The binder covered a patch of bacterial glutathione peroxidase made up of one helix and the loops beside it. The helix offered several glutamates, an exposed phenylalanine and isoleucine, and an asparagine, while one loop supplied a lysine. All structures and binding outcomes described here came from computation, and none was measured.

Target sequence: MSIYSFAGVTPAGKEVPFTEYEGKVLLIANTASKCGLTPQYGELQKLYEQYGEQGLVVLGFPCNQFAGQEPGTSEEAAEFCQINYGVSFPVFAKVDVNGPEASKLFEYLKEQQPGEGESSDIQWNFTKFLVDRSGNVTARVEPKESPETMKDSIESLL

Starting minibinder, 76 residues: SNRLMRIFAKRHGERIDLIKAHYAKKGLTDAETDEVMNEVLEANPDLVRNPDYSVDLKMKIYRANRARVRAKAAAQ

The binder faced the target with its first and fourth helices. Every replacement was made in the binder, and each mutant was built on and compared with the running best, initially the starting design.

The first mutant changed histidine 22 to asparagine. In the first helix, the histidine had hydrogen-bonded to target Glu79 and rested against Glu79 and Ile83. The modelled interaction got much weaker. No reliable bound arrangement emerged, but the shorter asparagine may have been unable to span both target residues.

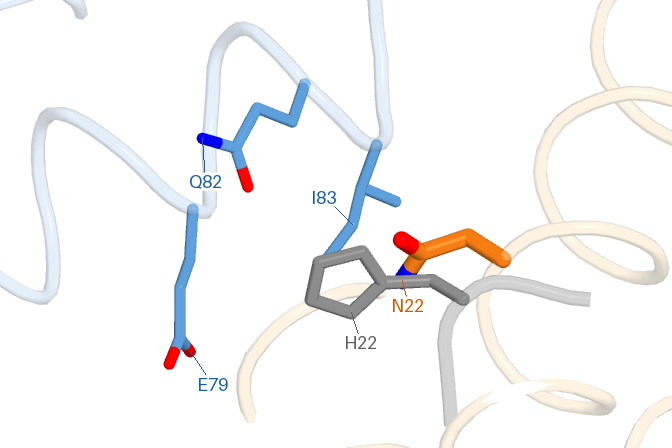
Histidine 22 to asparagine near target Glu79, Gln82 and Ile83, with the old side chain gray, the new one orange and target residues blue. Only one of the repeated predictions is pictured each time, with dashes for its possible hydrogen bonds; the text follows the consensus of the predictions, so the two can differ.

The next mutant combined isoleucine 19 to tyrosine, tyrosine 23 to aspartate and arginine 70 to leucine. In the first helix, Ile19 had grazed target Ile83, while Tyr23 had touched Ile83 and hydrogen-bonded to target Glu79. Arg70, in the fourth helix, had formed a salt bridge with target Glu75. Together the replacements were expected to hurt badly. The binder could not be placed with confidence. An aspartate facing a glutamate was one plausible cause, though the effects could not be separated.

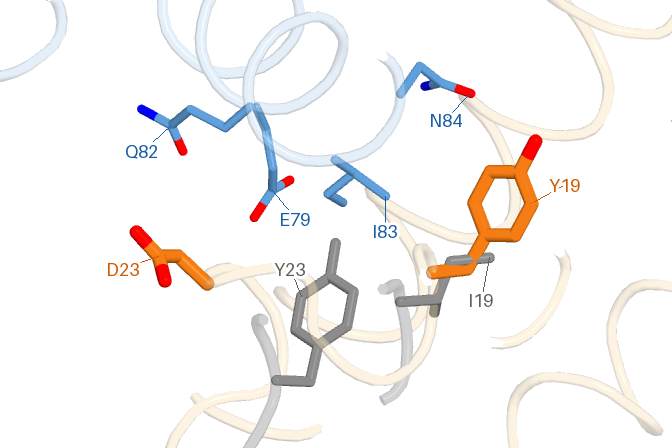
Tyrosine 23 to aspartate and isoleucine 19 to tyrosine, overlaid on the earlier pose beside target Glu79, Gln82, Ile83 and Asn84.

Tyrosine 23 to lysine, made alone, exchanged the ring lying against target Glu79 and Ile83 for a flexible, positive chain. This mutant was predicted to bind far more weakly. Its placement was uncertain, but a complementary charge apparently could not substitute for the ring and its hydroxyl.

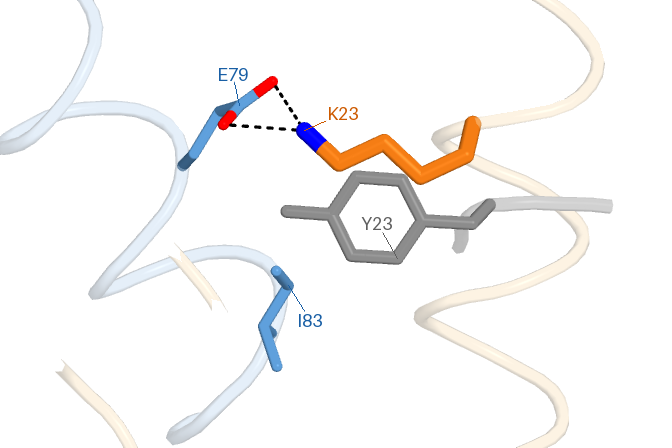
Tyrosine 23 to lysine, with target Glu79 and Ile83.

Arginine 15 to lysine, lysine 20 to leucine and tyrosine 62 to phenylalanine came together. In the first helix, Arg15 had hydrogen-bonded to the backbone of target Asn84, and Lys20 had no lasting contact. Tyr62, in the fourth helix, had lain against target Phe80 and Ile83 and hydrogen-bonded to Asn84. The combination was predicted to be harmful. There was no dependable complex to inspect, although losing hydrogen bonds to target Asn84 could have contributed.

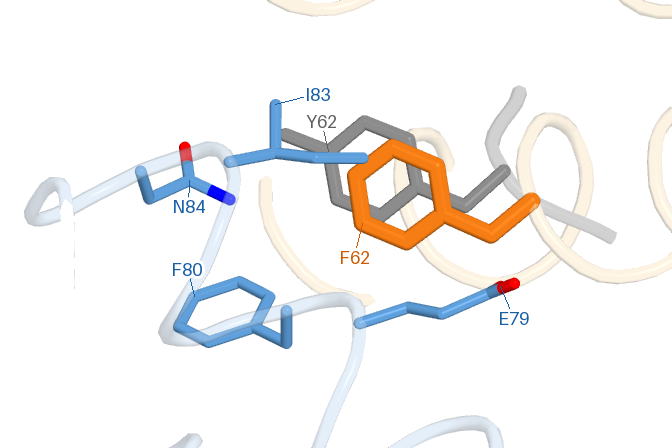
Tyrosine 62 to phenylalanine among target Glu79, Phe80, Ile83 and Asn84.

Histidine 22 to arginine put a long, positive side chain where the ring had met target Glu79 and Ile83. Predicted binding fell sharply, and the pose was unresolved. As with asparagine, the result suggested that the histidine's size and shape mattered beyond its polarity.

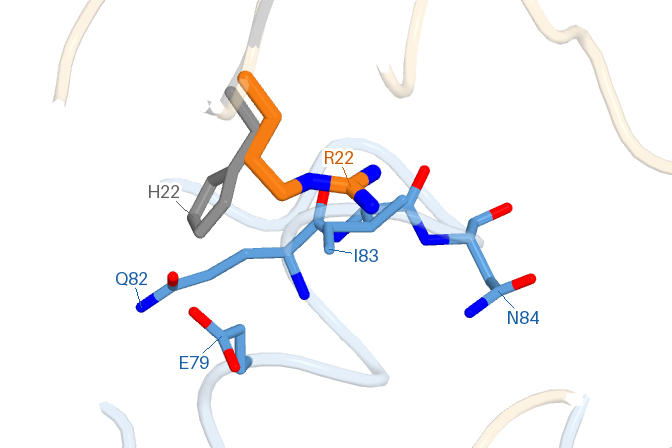
Histidine 22 to arginine, superimposed on the earlier pose near target Glu79, Gln82, Ile83 and Asn84.

Arginine 63 to tyrosine replaced a fourth-helix residue that had formed a salt bridge with target Glu76. It was expected to hurt considerably. No trustworthy contacts were available, but a neutral ring presumably could not replace the charge pairing.

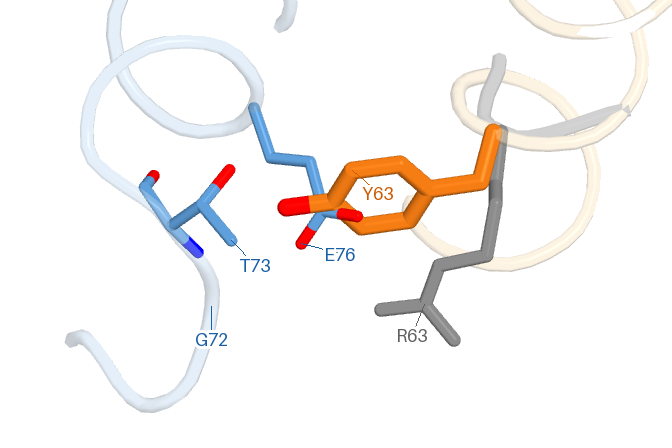
Arginine 63 to tyrosine, overlaid on the earlier pose beside target Gly72, Thr73 and Glu76.

Lysine 58 to tyrosine altered a fourth-helix position that had touched target Phe80 and hydrogen-bonded to Asn84. The modelled interaction got stronger, and this mutant became the running best. The tyrosine lay against Phe80 without the hydrogen bond, and binder Arg66 lost its packing against target Glu76. An aromatic ring probably suited the exposed phenylalanine better than a charged chain had.

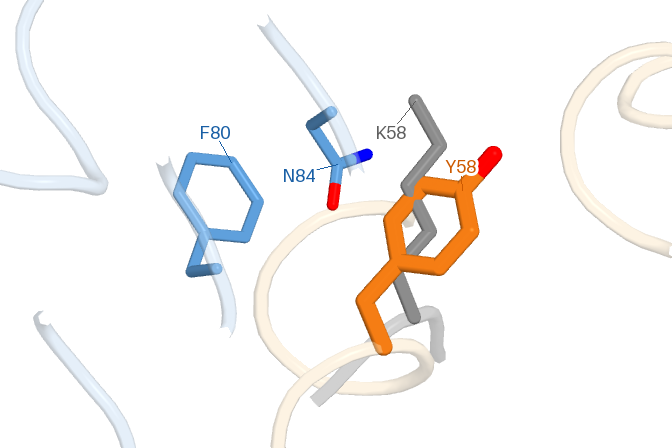
Lysine 58 to tyrosine, with target Phe80 and Asn84.

Tyrosine 62 to phenylalanine was then made alone, keeping the ring that had touched target Phe80 and Ile83 but removing the hydroxyl that had bonded to Asn84. The mutant was predicted to bind more weakly. Although its pose was uncertain, the comparison pointed to a useful role for that hydrogen bond.

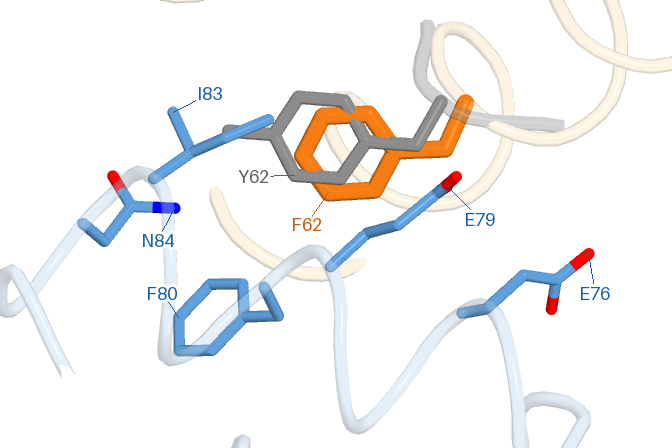
Tyrosine 62 to phenylalanine beside target Glu76, Glu79, Phe80, Ile83 and Asn84.

Tyrosine 58 to phenylalanine, methionine 59 to phenylalanine and asparagine 65 to leucine all fell in the fourth helix. The tyrosine had touched target Phe80, the methionine had touched target Glu76 and Phe80, and the asparagine had no consistent partner. The set was predicted to be helpful, and all three replacements entered the running best. Both new rings met Phe80, and binder Phe59 now touched target Pro71 in place of Glu76. Binder Leu65 made no steady contact, and binder Arg66 stopped resting against target Glu75. Better nonpolar coverage around Phe80 was a likely explanation, but no single replacement could be credited.

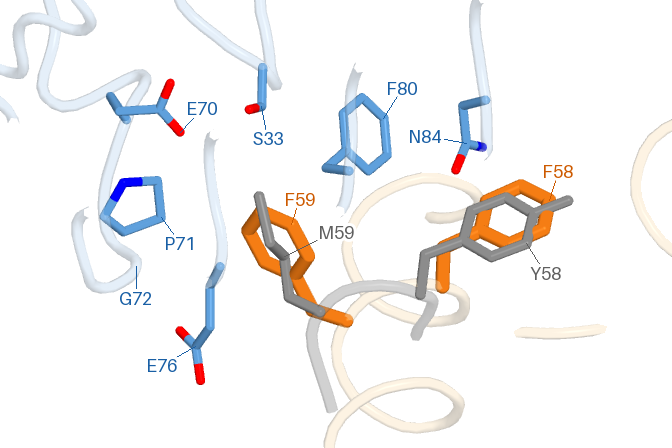
Methionine 59 to phenylalanine and tyrosine 58 to phenylalanine, near target Ser33, Pro71, Gly72, Glu76 and Phe80.

Arginine 66 to leucine removed a fourth-helix side chain that had leaned on target Glu76 and formed salt bridges with Glu76 and Glu79. The replacement was expected to help and was carried forward. Leucine settled against target Glu75, Glu76 and Glu79. Elsewhere, binder Lys26 gained a salt bridge with Glu79, binder His22 reached target Gln82, and binder Phe59 reached target Gly72. The leucine may have covered the glutamates' hydrocarbon stems while the lysine took over some of the charge pairing.

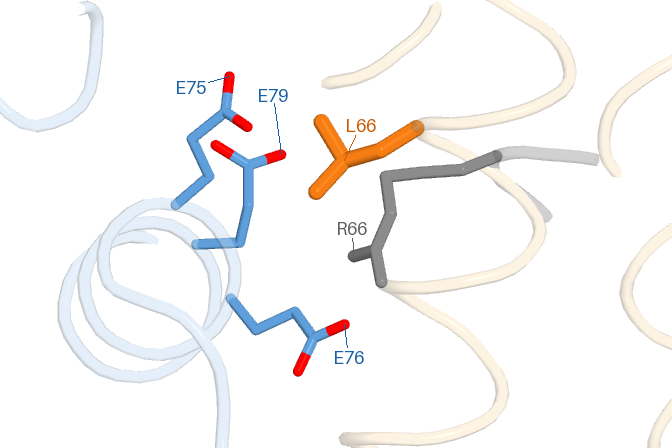
Arginine 66 to leucine, with target Glu75, Glu76 and Glu79.

Tyrosine 62 to leucine replaced a residue that by now touched target Glu79, Phe80 and Ile83 while hydrogen-bonding to Asn84. The modelled interaction became far weaker. Leucine kept Glu79 and Phe80 but lost Ile83 and Asn84, probably because it lacked both the reach and the hydroxyl.

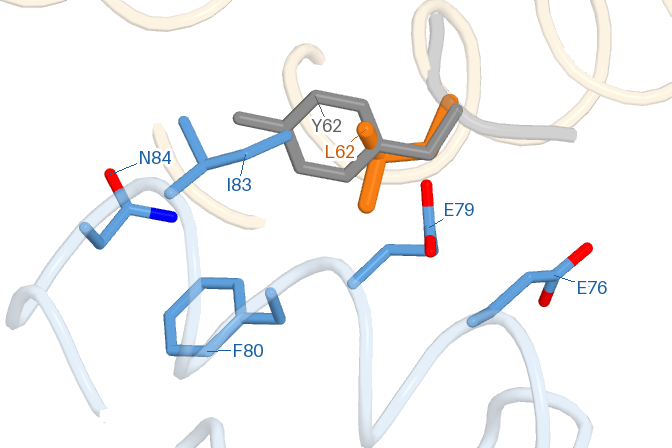
Tyrosine 62 to leucine among target Glu76, Glu79, Phe80, Ile83 and Asn84.

Tyrosine 62 to tryptophan offered a larger ring to those same target residues. It was predicted to be very harmful. No convincing pose was found, and the bulkier ring may have fitted poorly while failing to reproduce the tyrosine's hydrogen bond.

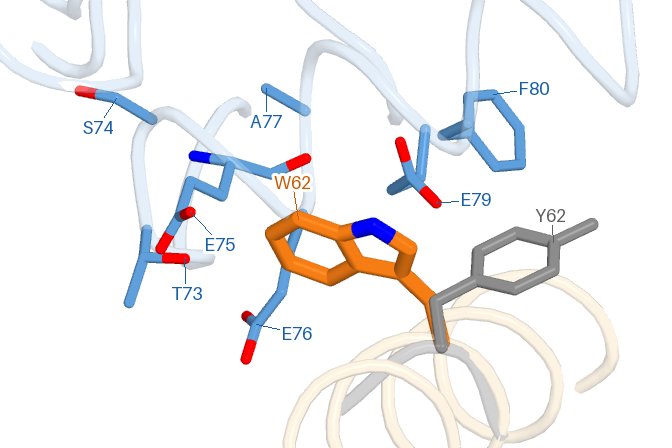
Tyrosine 62 to tryptophan, superimposed on the earlier pose near target Glu75, Glu76, Glu79 and Phe80.

Lysine 26 to tyrosine changed the first-helix residue that had paired with target Glu79. Much weaker binding was predicted. The new contacts could not be established, but loss of the salt bridge seemed a reasonable cause, especially with binder Arg66 already gone.

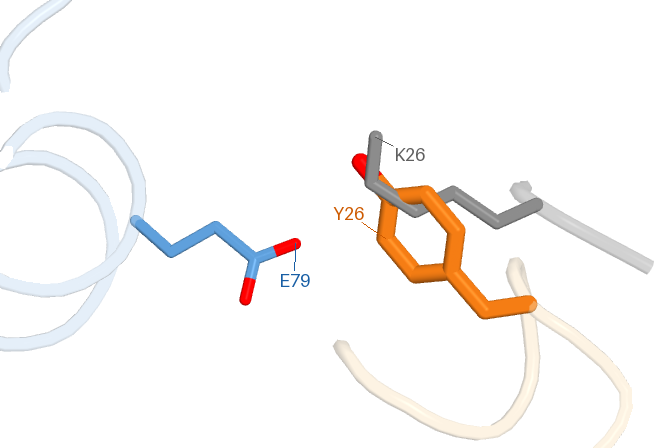
Lysine 26 to tyrosine beside target Glu79.

Another mutant joined isoleucine 19 to valine, phenylalanine 58 to glutamine and arginine 63 to asparagine. The isoleucine had brushed target Ile83, the phenylalanine had rested on target Phe80, and the arginine had paired with target Glu76. These replacements were expected to hurt severely. The complex was poorly defined, and lost nonpolar contact, lost charge pairing or both could have been responsible.

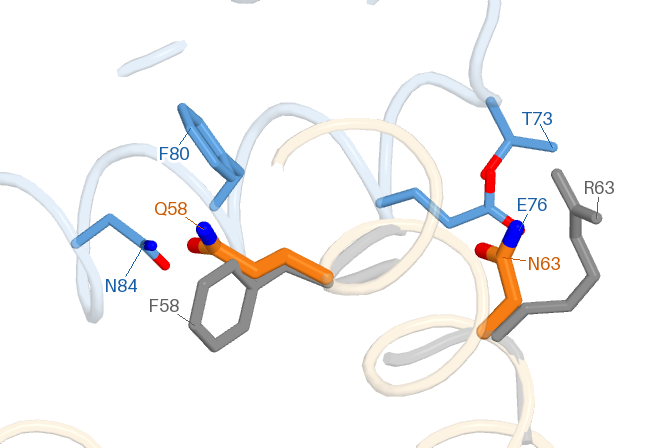
Phenylalanine 58 to glutamine and arginine 63 to asparagine, overlaid on the earlier pose with target Thr73, Glu76, Phe80 and Asn84.

Histidine 22 to isoleucine put a nonpolar side chain where the ring had hydrogen-bonded to target Glu79 and touched Glu79, Gln82 and Ile83. The modelled interaction weakened greatly. The new residue kept only Ile83, against which binder Ile19 now also rested. Nonpolar contact alone seemed unable to replace the histidine's combination of fit and hydrogen bonding.

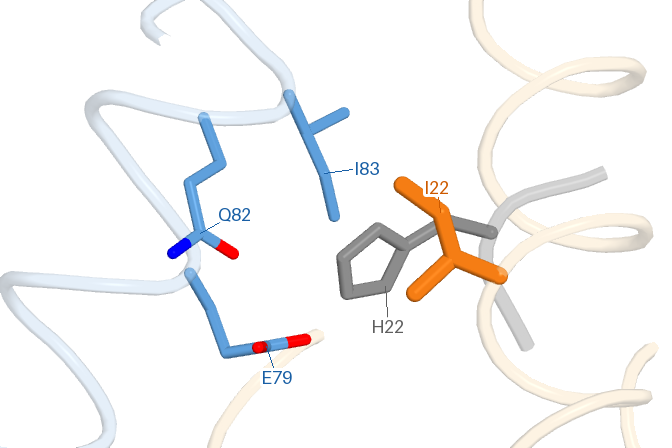
Histidine 22 to isoleucine, with target Glu79, Gln82 and Ile83.

Arginine 15 to methionine, leucine 18 to lysine and tyrosine 62 to arginine were made together. The arginine had touched target Ile83 and Asn84, the first-helix leucine had skimmed Ile83, and the tyrosine had spanned target Glu79, Phe80, Ile83 and Asn84. The mutant was predicted to bind much more weakly. Binder Met15 kept Asn84, and binder Lys18 touched Ile83 and hydrogen-bonded to its backbone. Binder Arg62 turned to salt bridges with target Glu76 and Glu79, while, among other shifts, binder Lys26 lost its own. The new charge pairs possibly failed to make up for the tyrosine, though its share was not isolated.

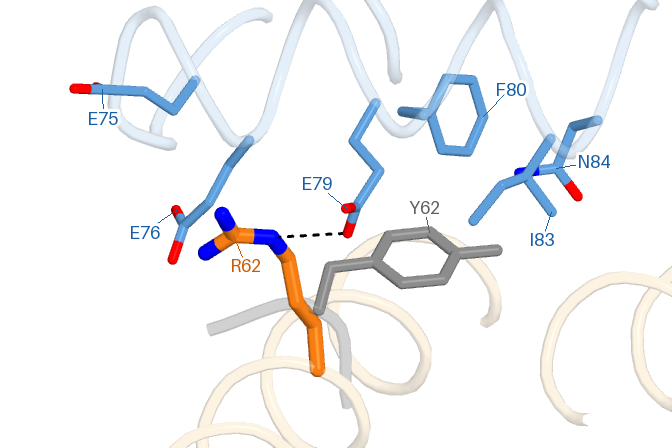
Tyrosine 62 to arginine among target Glu75, Glu76, Glu79, Phe80, Ile83 and Asn84.

Isoleucine 19 to valine, alone, trimmed a methyl group from a residue only just in contact with target Ile83. The replacement was predicted to be strongly harmful. Valine still grazed Ile83, but binder Val55 and Phe58 lost target Phe80, and binder Arg15 traded packing against target Asn84 for a hydrogen bond. The local contact did not explain so large an effect. The isoleucine may have helped position the binder's helices.

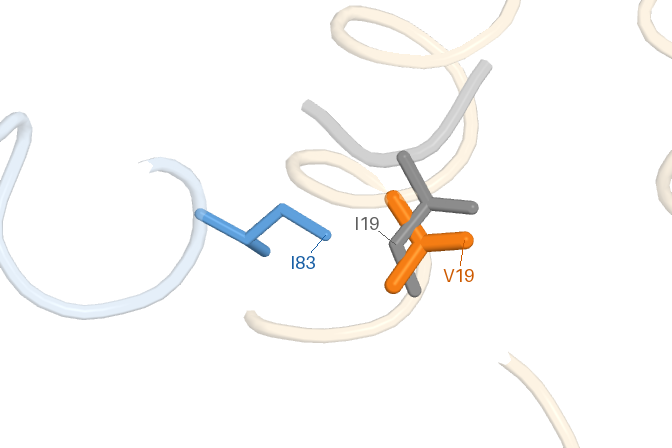
Isoleucine 19 to valine beside target Ile83.

The best design overall carried lysine 58 to phenylalanine (by way of tyrosine), methionine 59 to phenylalanine, asparagine 65 to leucine and arginine 66 to leucine. It was predicted to bind far more tightly than the start, with a confidently modelled interface.

Final sequence: SNRLMRIFAKRHGERIDLIKAHYAKKGLTDAETDEVMNEVLEANPDLVRNPDYSVDLFFKIYRALLARVRAKAAAQ

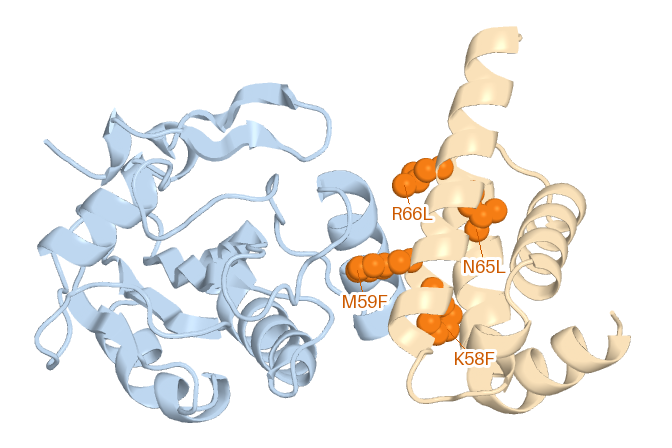
The whole final complex, with the target pale blue, the binder pale orange and side chains that differ from the start as orange spheres.

Against this target, the predictions favored aromatic rings at binder positions 58 and 59, covering target Phe80 and the neighboring loops. They favored tyrosine at binder position 62, where the ring met target Phe80 and Ile83 and the hydroxyl reached Asn84. Along the target's glutamates, they preferred leucine to arginine at binder position 66, surrounded by polar partners: binder His22, Tyr23 and Lys26 for target Glu79, and binder Arg63 for target Glu76. Salt bridges from binder Arg70 to target Glu75 and from binder Asp56 to target Lys34 persisted but were never tested alone. The predictions argued against replacing binder His22, Tyr23 or Tyr62, even with a positive charge aimed at this acidic surface. They also disfavored swapping binder Lys26 or Arg63 for tyrosine, and shortening binder Ile19 despite its slight contact with the target.